Editing a minibinder against a beta-lactamase-related protein

The target is a beta-lactamase-related domain-containing protein from Gammaproteobacteria.

Target sequence: MTVRWRWTTSGFPGSPPSGRHRTLPATVATFNPVDVLHAPLLPQPPAVPAPLLDALAPRSALQGYLDTVIAVGAPEYTTASLVLQGDQVVAEAYRDGLGSESPLKGFSMSKSFANLLVGRLAARGVVAVDDALLLPGWDQDQRSLVTWDRSLRMSSGLRWHEAALGPDNDQGQMFYNTADPAAYAASKPLEVAPYSRFNYSSGDYMNVASALVRVPHWFDPGWDLGGPFSLEFAPDGGVPLLAEGVYLTTRGWAGMARLYMNGGRLGEQQILPDQWVTYSLTPSDTNYDYGAGLWLNRGQNLFPDLPPDVFAFIGSYDRYVVAVPAEDVVVVRFGFSHQPGDFDMERFVLNVLELVP

Starting minibinder: MFFFLSMDELIEFIVDRVADRLESYDFDSDDFDDLYEKLEEKLEEADDDFIIIPVEFTVNGNRFILFVMLSREGDDEVLDYELTRLN

Modelled complex:
């Protein structure tokens, strides 16, 4: 019996070419996977405290709830979860030998990390959001009109198709069927005027990554999210895969959300300018539910039963970081949920909110 | 007609992808025998339209976990994975 292979678009690429005589895709052959290239640049004090130990304090009802969620198998299959209240980890749970030091893949939550990196460049005064990306060759046509702002808001106007499964899926073509994903994304023509259409695009975020690495010292070591991290890189090792390839610990992902909840601060460090946070959390004219690399809830469309000031990082397999500013709470959930919505993140957040002290 | 990969060919494919992912560690090809054996054991036990297989393995004293996701969607078989290190 033989099986025809196809990758899905649920945060993963479409049908890549086979690397063997069978129909299986040769997906990794077109990428040089890169784990952490260097240790974090600062000592690793936790940005948030560890949860209370069982031997010294009673287990909280919240920790008990997280323990029940982690035990549920497919189709939900949660692998890690964590709750911050203020700057404190008040519960966390892990599956399959994972722990607080395990970097976890964000998939499309990586796009929110791209915002953080650009925000650091903006803090240094070397990037303004209205600046053109001007990737190689873009000065020769209308792509000279594509800016950081238009790209971060998924509104570049570049041709891109990532919603439908199959060989026309540009995300799949970029990550699995080309030797140079950065060149693939940068090669797309301008299809509509910049900032005239919201179009969810991993290509826009690869173009942001390509522009970002052209800035000297684009990875600024002056901050620490509390733990090891990893970036996947394009095969030549020059461009990070900021559309899908960022790995942080659950505490690191939660700490990142704290920046946007707290005016750019994590603890006493001012990591992003307050104005960058305001910019990032302002709805796009082309999509009221999307800021600059972050999902919003101002219309209560994404989370109808949560407050409108809620925002989120969202990745494949129902991976979430949900910030609830009104309650000073961050909820992190990672997993391998089979279909979008198999894990009811809103219900999980609501149940968590009832159980925080 | 649908094709499926033999278990040995699926395992070789997965191990090749993990080895490529870990290329910067400069491991030898023989260093992945533990992963191969564990995949063989766990895939032999799998019999469902959607499965998630956690595989903890060690390469030269480095501990990793590989999550292998397999699903059948109509005419298609989908393979996905996440590789990370353990505490």
């Amino acid at each position: 019996m033989t099986v025809r292979w196809r990758w899905t678009t649920s945060g993963f690429p479409g049908s890549p070419p086979s690397g063997r005589h069978r129909t299986l895709p040769a997906t990794v052959a077109t990428f040089n996977p890169v784990d952490v290239l260097h240790a974090p640049l600062l000592p690793q004090p936790p940005a948030v405290p560890a949860p209370l130990l069982d031997a010294l304090a009673p287990r909280s009802a919240l920790q008990g709830y997280l323990d029940t969620v982690i035990a549920v198998g497919a189709p939900e299959y949660t692998t890690a979860s964590l709750v911050l209240q203020g700057d404190q980890v008040v519960a966390e749970a892990y599956r399959d030998g994972l722990g607080s030091e395990s970097p976890l893949k964000g998939f499309s939550m990586s796009k929110s990390f791209a915002n953080l990196l650009v925000g650091r460049l903006a803090a240094r005064g070397v990037v303004a959001v209205d600046d053109a990306l001007l990737l190689p060759g873009w000065d020769q046509d209308q792509r000279s009109l594509v800016t950081w702002d238009r790209s971060l808001r998924m509104s570049s106007g570049l041709r891109w198709h990532e919603a439908a499964l199959g060989p026309d899926n540009d995300q799949g073509q970029m990550f699995y069927n080309t030797a140079d994903p950065a060149a693939y994304a940068a090669s797309k023509p301008l299809e509509v005027a910049p900032y005239s259409r919201f179009n969810y695009s991993s290509g826009d975020y690869m173009n942001v990554a390509s522009a970002l690495v052209r800035v000297p010292h684009w990875f600024d070591p002056g901050w620490d999210l509390g733990g090891p991290f990893s970036l996947e890189f394009a095969p030549d090792g020059g461009v990070p895969l900021l559309a899908e390839g960022v790995y942080l610990t659950t505490r690191g992902w939660a700490g990142m959300a704290r920046l946007y909840m707290n005016g750019g601060r994590l603890g006493e460090q001012q990591i992003l300018p307050d104005q960058w946070v305001t910019y990032s959390l302002t709805p796009s004219d082309t999509n009221y539910d999307y800021g600059a690399g972050l999902w919003l809830n101002r219309g209560q469309n994404l989370f109808p039963d949560l407050p409108p000031d809620v925002f989120a990082f969202i990745g494949s397999y129902d991976r979430y970081v949900v910030a609830v500013p009104a309650e000073d709470v961050v909820v992190v959930r990672f997993g391998f949920s089979h279909q979008p919505g198999d894990f009811d993140m809103e219900r999980f957040v609501l149940n968590v909110l009832e159980l925080v002290p | 007609m649908f094709f499926f990969l033999s278990m040995d060919e699926l395992i070789e494919f997965i191990v090749d992808r993990v080895a490529d992912r870990l290329e910067s560690y400069d491991f030898d090809s023989d260093d992945f025998d533990d992963l191969y054996e564990k995949l063989e054991e766990k895939l032999e036990e799998a019999d469902d339209d959607f499965i998630i297989i956690p595989v903890e393995f060690t390469v030269n004293g480095n501990r990793f976990i590989l999550f292998v996701m397999l699903s059948r969607e109509g005419d298609d078989e989908v393979l996905d994975y996440e590789l990370t290190r353990l505490n």

Every structure and binding change here is a computer prediction, not a measurement.

1. Do F2Y, F4Y and V78F together raise binding? Result: They don't; predicted binding is about flat. Both new tyrosines sit in the binder's opening loop, where only Tyr4 grazes the target, at Thr2, Val3 and Arg4. Phe78, in the binder's third strand, loses valine's faint contact with target Arg6. The larger side chains find no firm hold, and the starting design remains the incumbent.

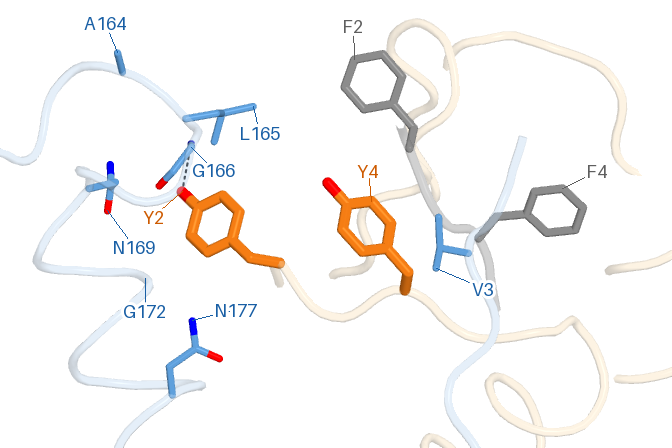
F2Y and F4Y near target Val3, Gly172 and Asn177, with the old binder laid onto the new pose; old side chains are gray, new ones orange and target residues blue. Here and below, any dashes link polar atoms that lie close in one sampled model; a bond that most other predictions lack is treated as absent in the text.

2. True or false: would E82Q cost the binder some binding? Result: False; predicted binding is retained, and the incumbent stays. Glu82, in the binder's third strand, lies against target Lys105 and Phe336, hydrogen-bonds to the Lys105 backbone and forms a salt bridge with target Arg319. Glutamine preserves these contacts, with a hydrogen bond replacing the salt bridge. A neutral polar partner apparently serves Arg319 about as well.

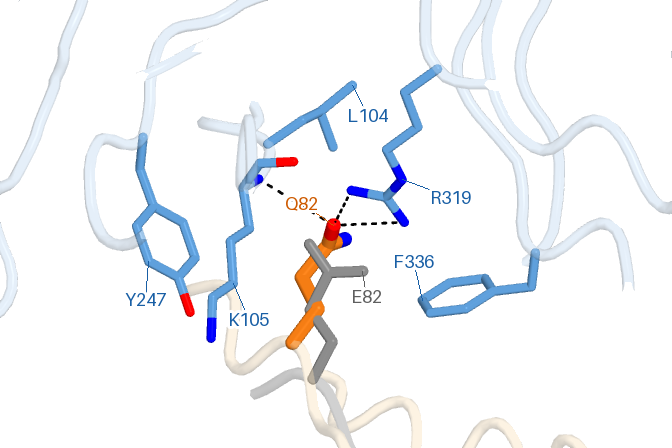
E82Q beside target Lys105, Arg319 and Phe336.

3. How does a variant with E9A, L79W and E82R compare with the incumbent? Result: It is predicted to underperform badly and is dropped. No reliable pose emerges. Before the edits, binder Glu9 has no lasting contact and Leu79 rests on target Trp7. Putting arginine opposite target Arg319 could turn attraction into repulsion, though the bulky Trp79 or the loss of Glu9 may contribute.

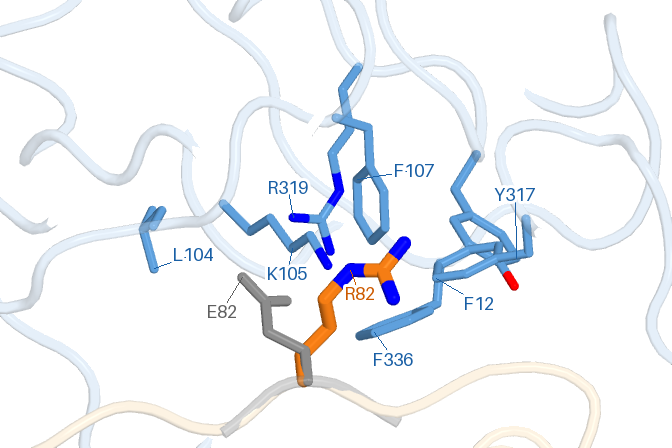
E82R laid onto the earlier pose, near target Lys105, Arg319 and Phe336.

4. Is binding diminished in the M1G variant? Result: No, it is predicted to be about the same. Neither methionine nor glycine at the binder's tip holds steadily to the target, so there seems little to lose. The incumbent stands.

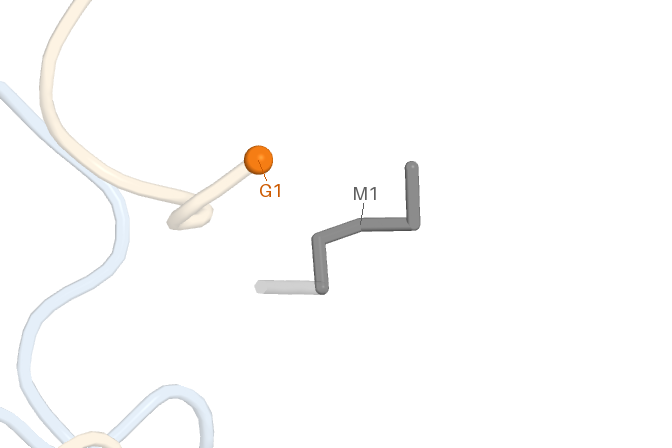
M1G, with the old binder laid onto the new pose and no target residue close enough to draw.

5. Is the interaction likely to be reinforced by M69K? Result: No, it is likely undermined, so the edit is discarded. Met69, in the binder's second strand, nestles against target Tyr317 and Phe336. Lysine reaches the same rings, but its charge probably suits this aromatic patch less well. The pose also shifts, pulling binder Leu10 and Leu79 off target Trp5 and Trp7.

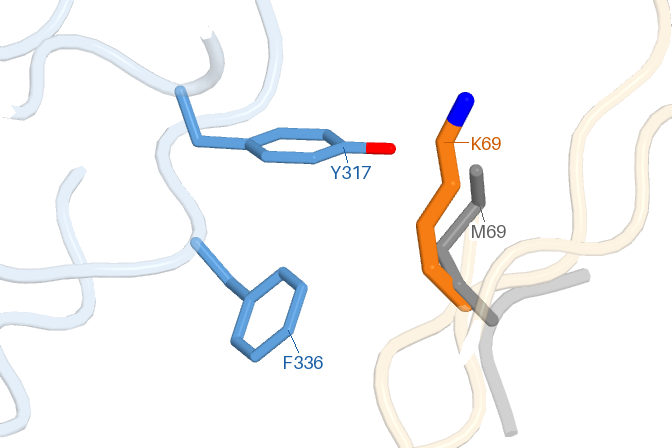
M69K against target Tyr317 and Phe336.

6. What do F32Y, V78L and D80V do to the strength of the complex? Result: They strengthen it in the prediction, and this variant becomes the incumbent. In the binder's third strand, Val80 trades aspartate's hydrogen bond to target Tyr317 for nonpolar contact with it. Leu78 brushes the same tyrosine, while position 32, in the second helix, stays off the target. Avoiding a charge beside the ring may help, but no edit is tested alone.

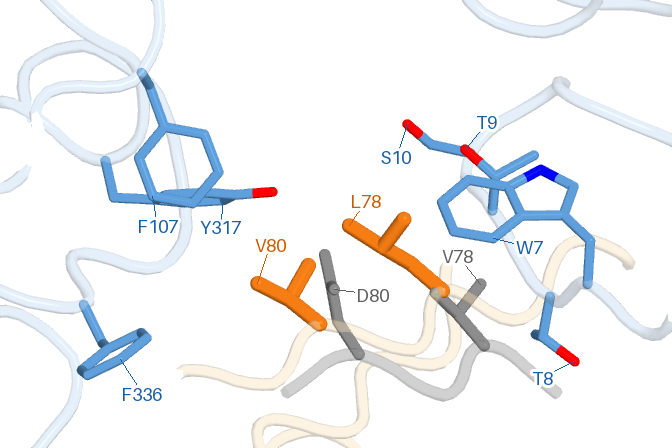
D80V and V78L near target Trp7, Phe107 and Tyr317.

7. Do S24D, F67R and L78V raise binding? Result: They don't; they lower predicted binding sharply, leaving no trustworthy pose, and are set aside. In the incumbent, loop residue Ser24 hydrogen-bonds to target Asp35, and Leu78 only skims target Tyr317. Phe67, in the second strand, fits among target Thr79, Asp96, Leu98 and Phe336. Replacing that ring with a charge is a plausible culprit, but Asp24 could also repel target Asp35.

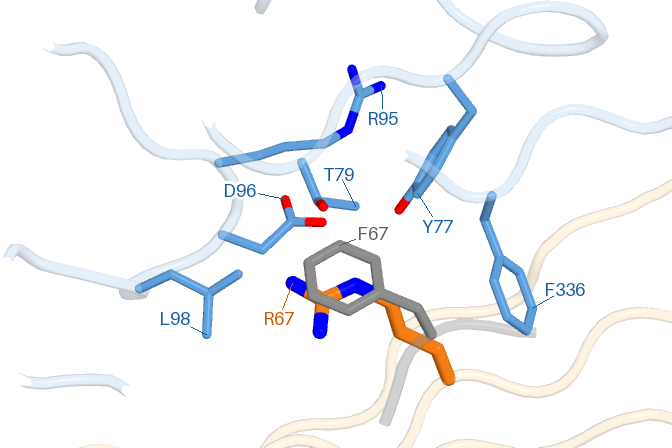
F67R among target Thr79, Asp96, Leu98 and Phe336.

8. True or false: would E12D cost the binder some binding? Result: True, much predicted binding is lost, so Glu12 stays. Neither acid makes a steady target contact from the binder's first helix. The pose moves, and binder Glu82 loses its packing against target Lys105. Aspartate is less favorable in helices, which may matter, but the contacts don't explain so large a drop.

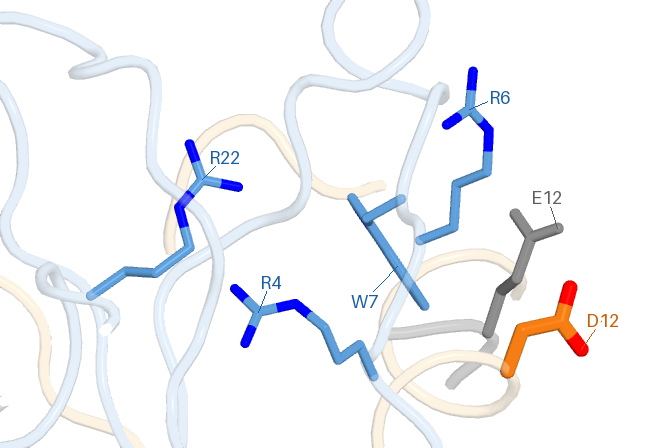
E12D with target Arg4, Arg6, Trp7 and Arg22.

9. How does a variant with E73R, L78M and V80A compare with the incumbent? Result: It probably underperforms, and is not kept. Binder position 73, in the second strand, only grazes target His338 either way. Met78 loses leucine's light touch on target Tyr317, while Ala80 still meets that ring with a smaller side chain. Thinner coverage of the tyrosine is one possible cause, though the edits can't be separated.

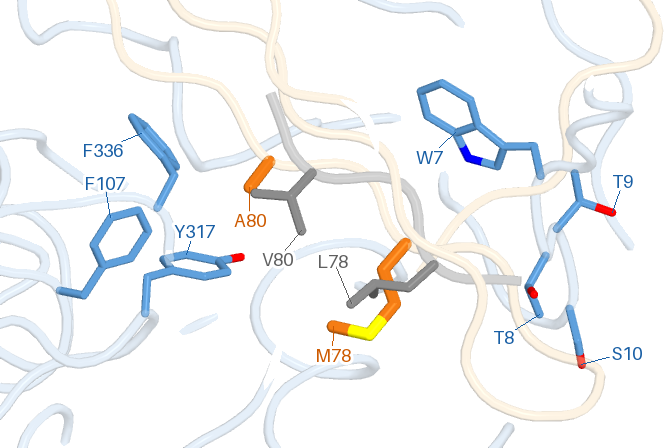
L78M and V80A near target Phe107, Tyr317 and Phe336.

10. Is binding diminished in the variant with F2K, E56L and E82M? Result: Yes, greatly diminished in the prediction, with no dependable pose, so the incumbent holds. Binder Phe2 and Glu56 start with only marginal contacts, near target Trp5 and Asp96 respectively. Methionine cannot reproduce Glu82's polar bonds to target Lys105 and Arg319, making it the leading suspect, though not a proven one.

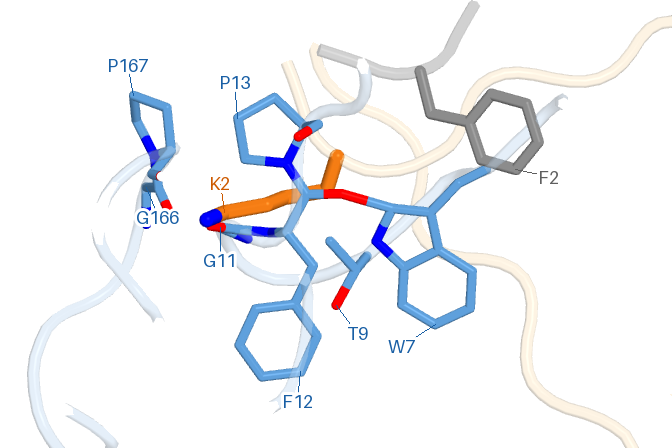
F2K laid onto the earlier pose, near target Trp7, Phe12 and Pro13.

11. Is the interaction likely to be reinforced by L86S? Result: Yes, likely reinforced, and the edit joins the incumbent. Leu86, in the binder's tail, leans on target Gly97 and Leu98. Serine instead hydrogen-bonds to the Gly97 backbone, suggesting that a small polar group suits this target loop better. As the pose adjusts, binder Glu9 and Leu10 also pick up target His21 and Trp5, while some packing on target Asp96 is lost.

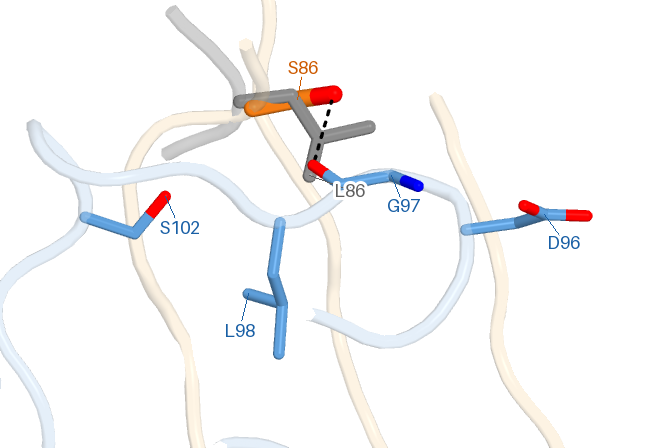
L86S beside target Gly97 and Leu98.

12. What does E82I do to the strength of the complex? Result: It is predicted to weaken it, so Glu82 is retained. Isoleucine still contacts target Lys105 and Phe336 and adds Phe107, but forfeits both the backbone hydrogen bond and the salt bridge to Arg319. Since glutamine is tolerated, polar bonding seems to matter more here than charge itself.

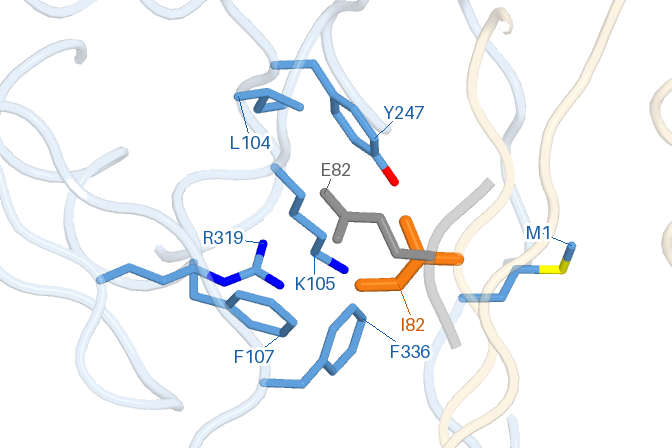
E82I among target Lys105, Phe107, Arg319 and Phe336.

13. Does S29E raise binding? Result: It doesn't; modelled binding is essentially level, and the incumbent is unchanged. This position in the binder's second helix has no stable target contact before or after, so the added charge appears to matter little.

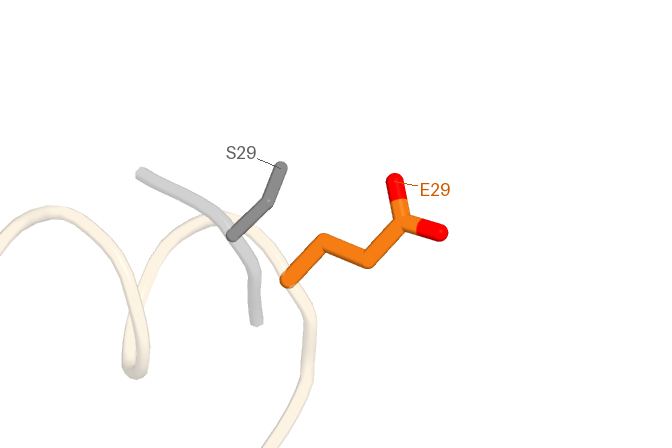
S29E, with no target residue near enough to draw.

14. True or false: would E23R, F50Y and I52V cost the binder some binding? Result: False; predicted binding holds about steady, and the edits are not adopted. In the binder's first strand, Tyr50 keeps phenylalanine's contacts with target Ala74, Pro75 and His338 and adds a hydrogen bond to the Phe336 backbone. Val52, like isoleucine, touches target Tyr77 and Phe336, while loop position 23 stays clear. The extra bond brings no evident net gain in this combination.

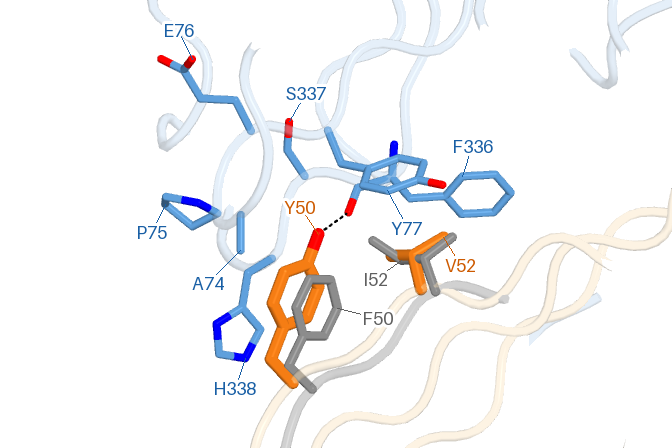
F50Y and I52V near target Pro75, Tyr77, Phe336 and His338.

The best design is variant 11, which carries F32Y, V78L, D80V and L86S and is predicted to bind far better than the start.

Final minibinder: MFFFLSMDELIEFIVDRVADRLESYDFDSDDYDDLYEKLEEKLEEADDDFIIIPVEFTVNGNRFILFVMLSREGDDELLVYELTRSN

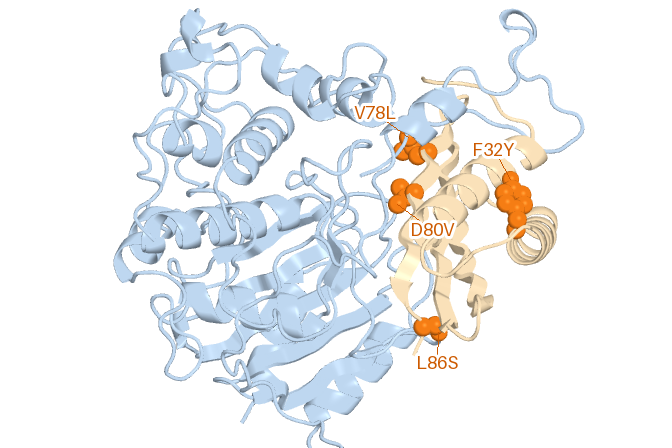
The final complex, with the target pale blue, the binder pale orange and the changed side chains as orange spheres.

For this target, the predictions favor a nonpolar binder face over target Tyr77, Leu98, Tyr317 and Phe336, supplied by Ile52, Phe67, Met69 and Val80, with an aromatic ring at position 50 beside target His338. They also favor well-placed polar groups: glutamate or glutamine at 82 for target Arg319 and the Lys105 backbone, and serine at 86 for the Gly97 backbone. The final model adds a salt bridge from binder Arg21 to target Glu232, and backbone pairing of binder Glu77 and Leu79 with target Trp5 and Val3.

The single edits argue against lysine at binder position 69, isoleucine at 82 and aspartate at 12. Arginine at 67, and arginine or methionine at 82, also look risky, though those warnings come only from combined edits.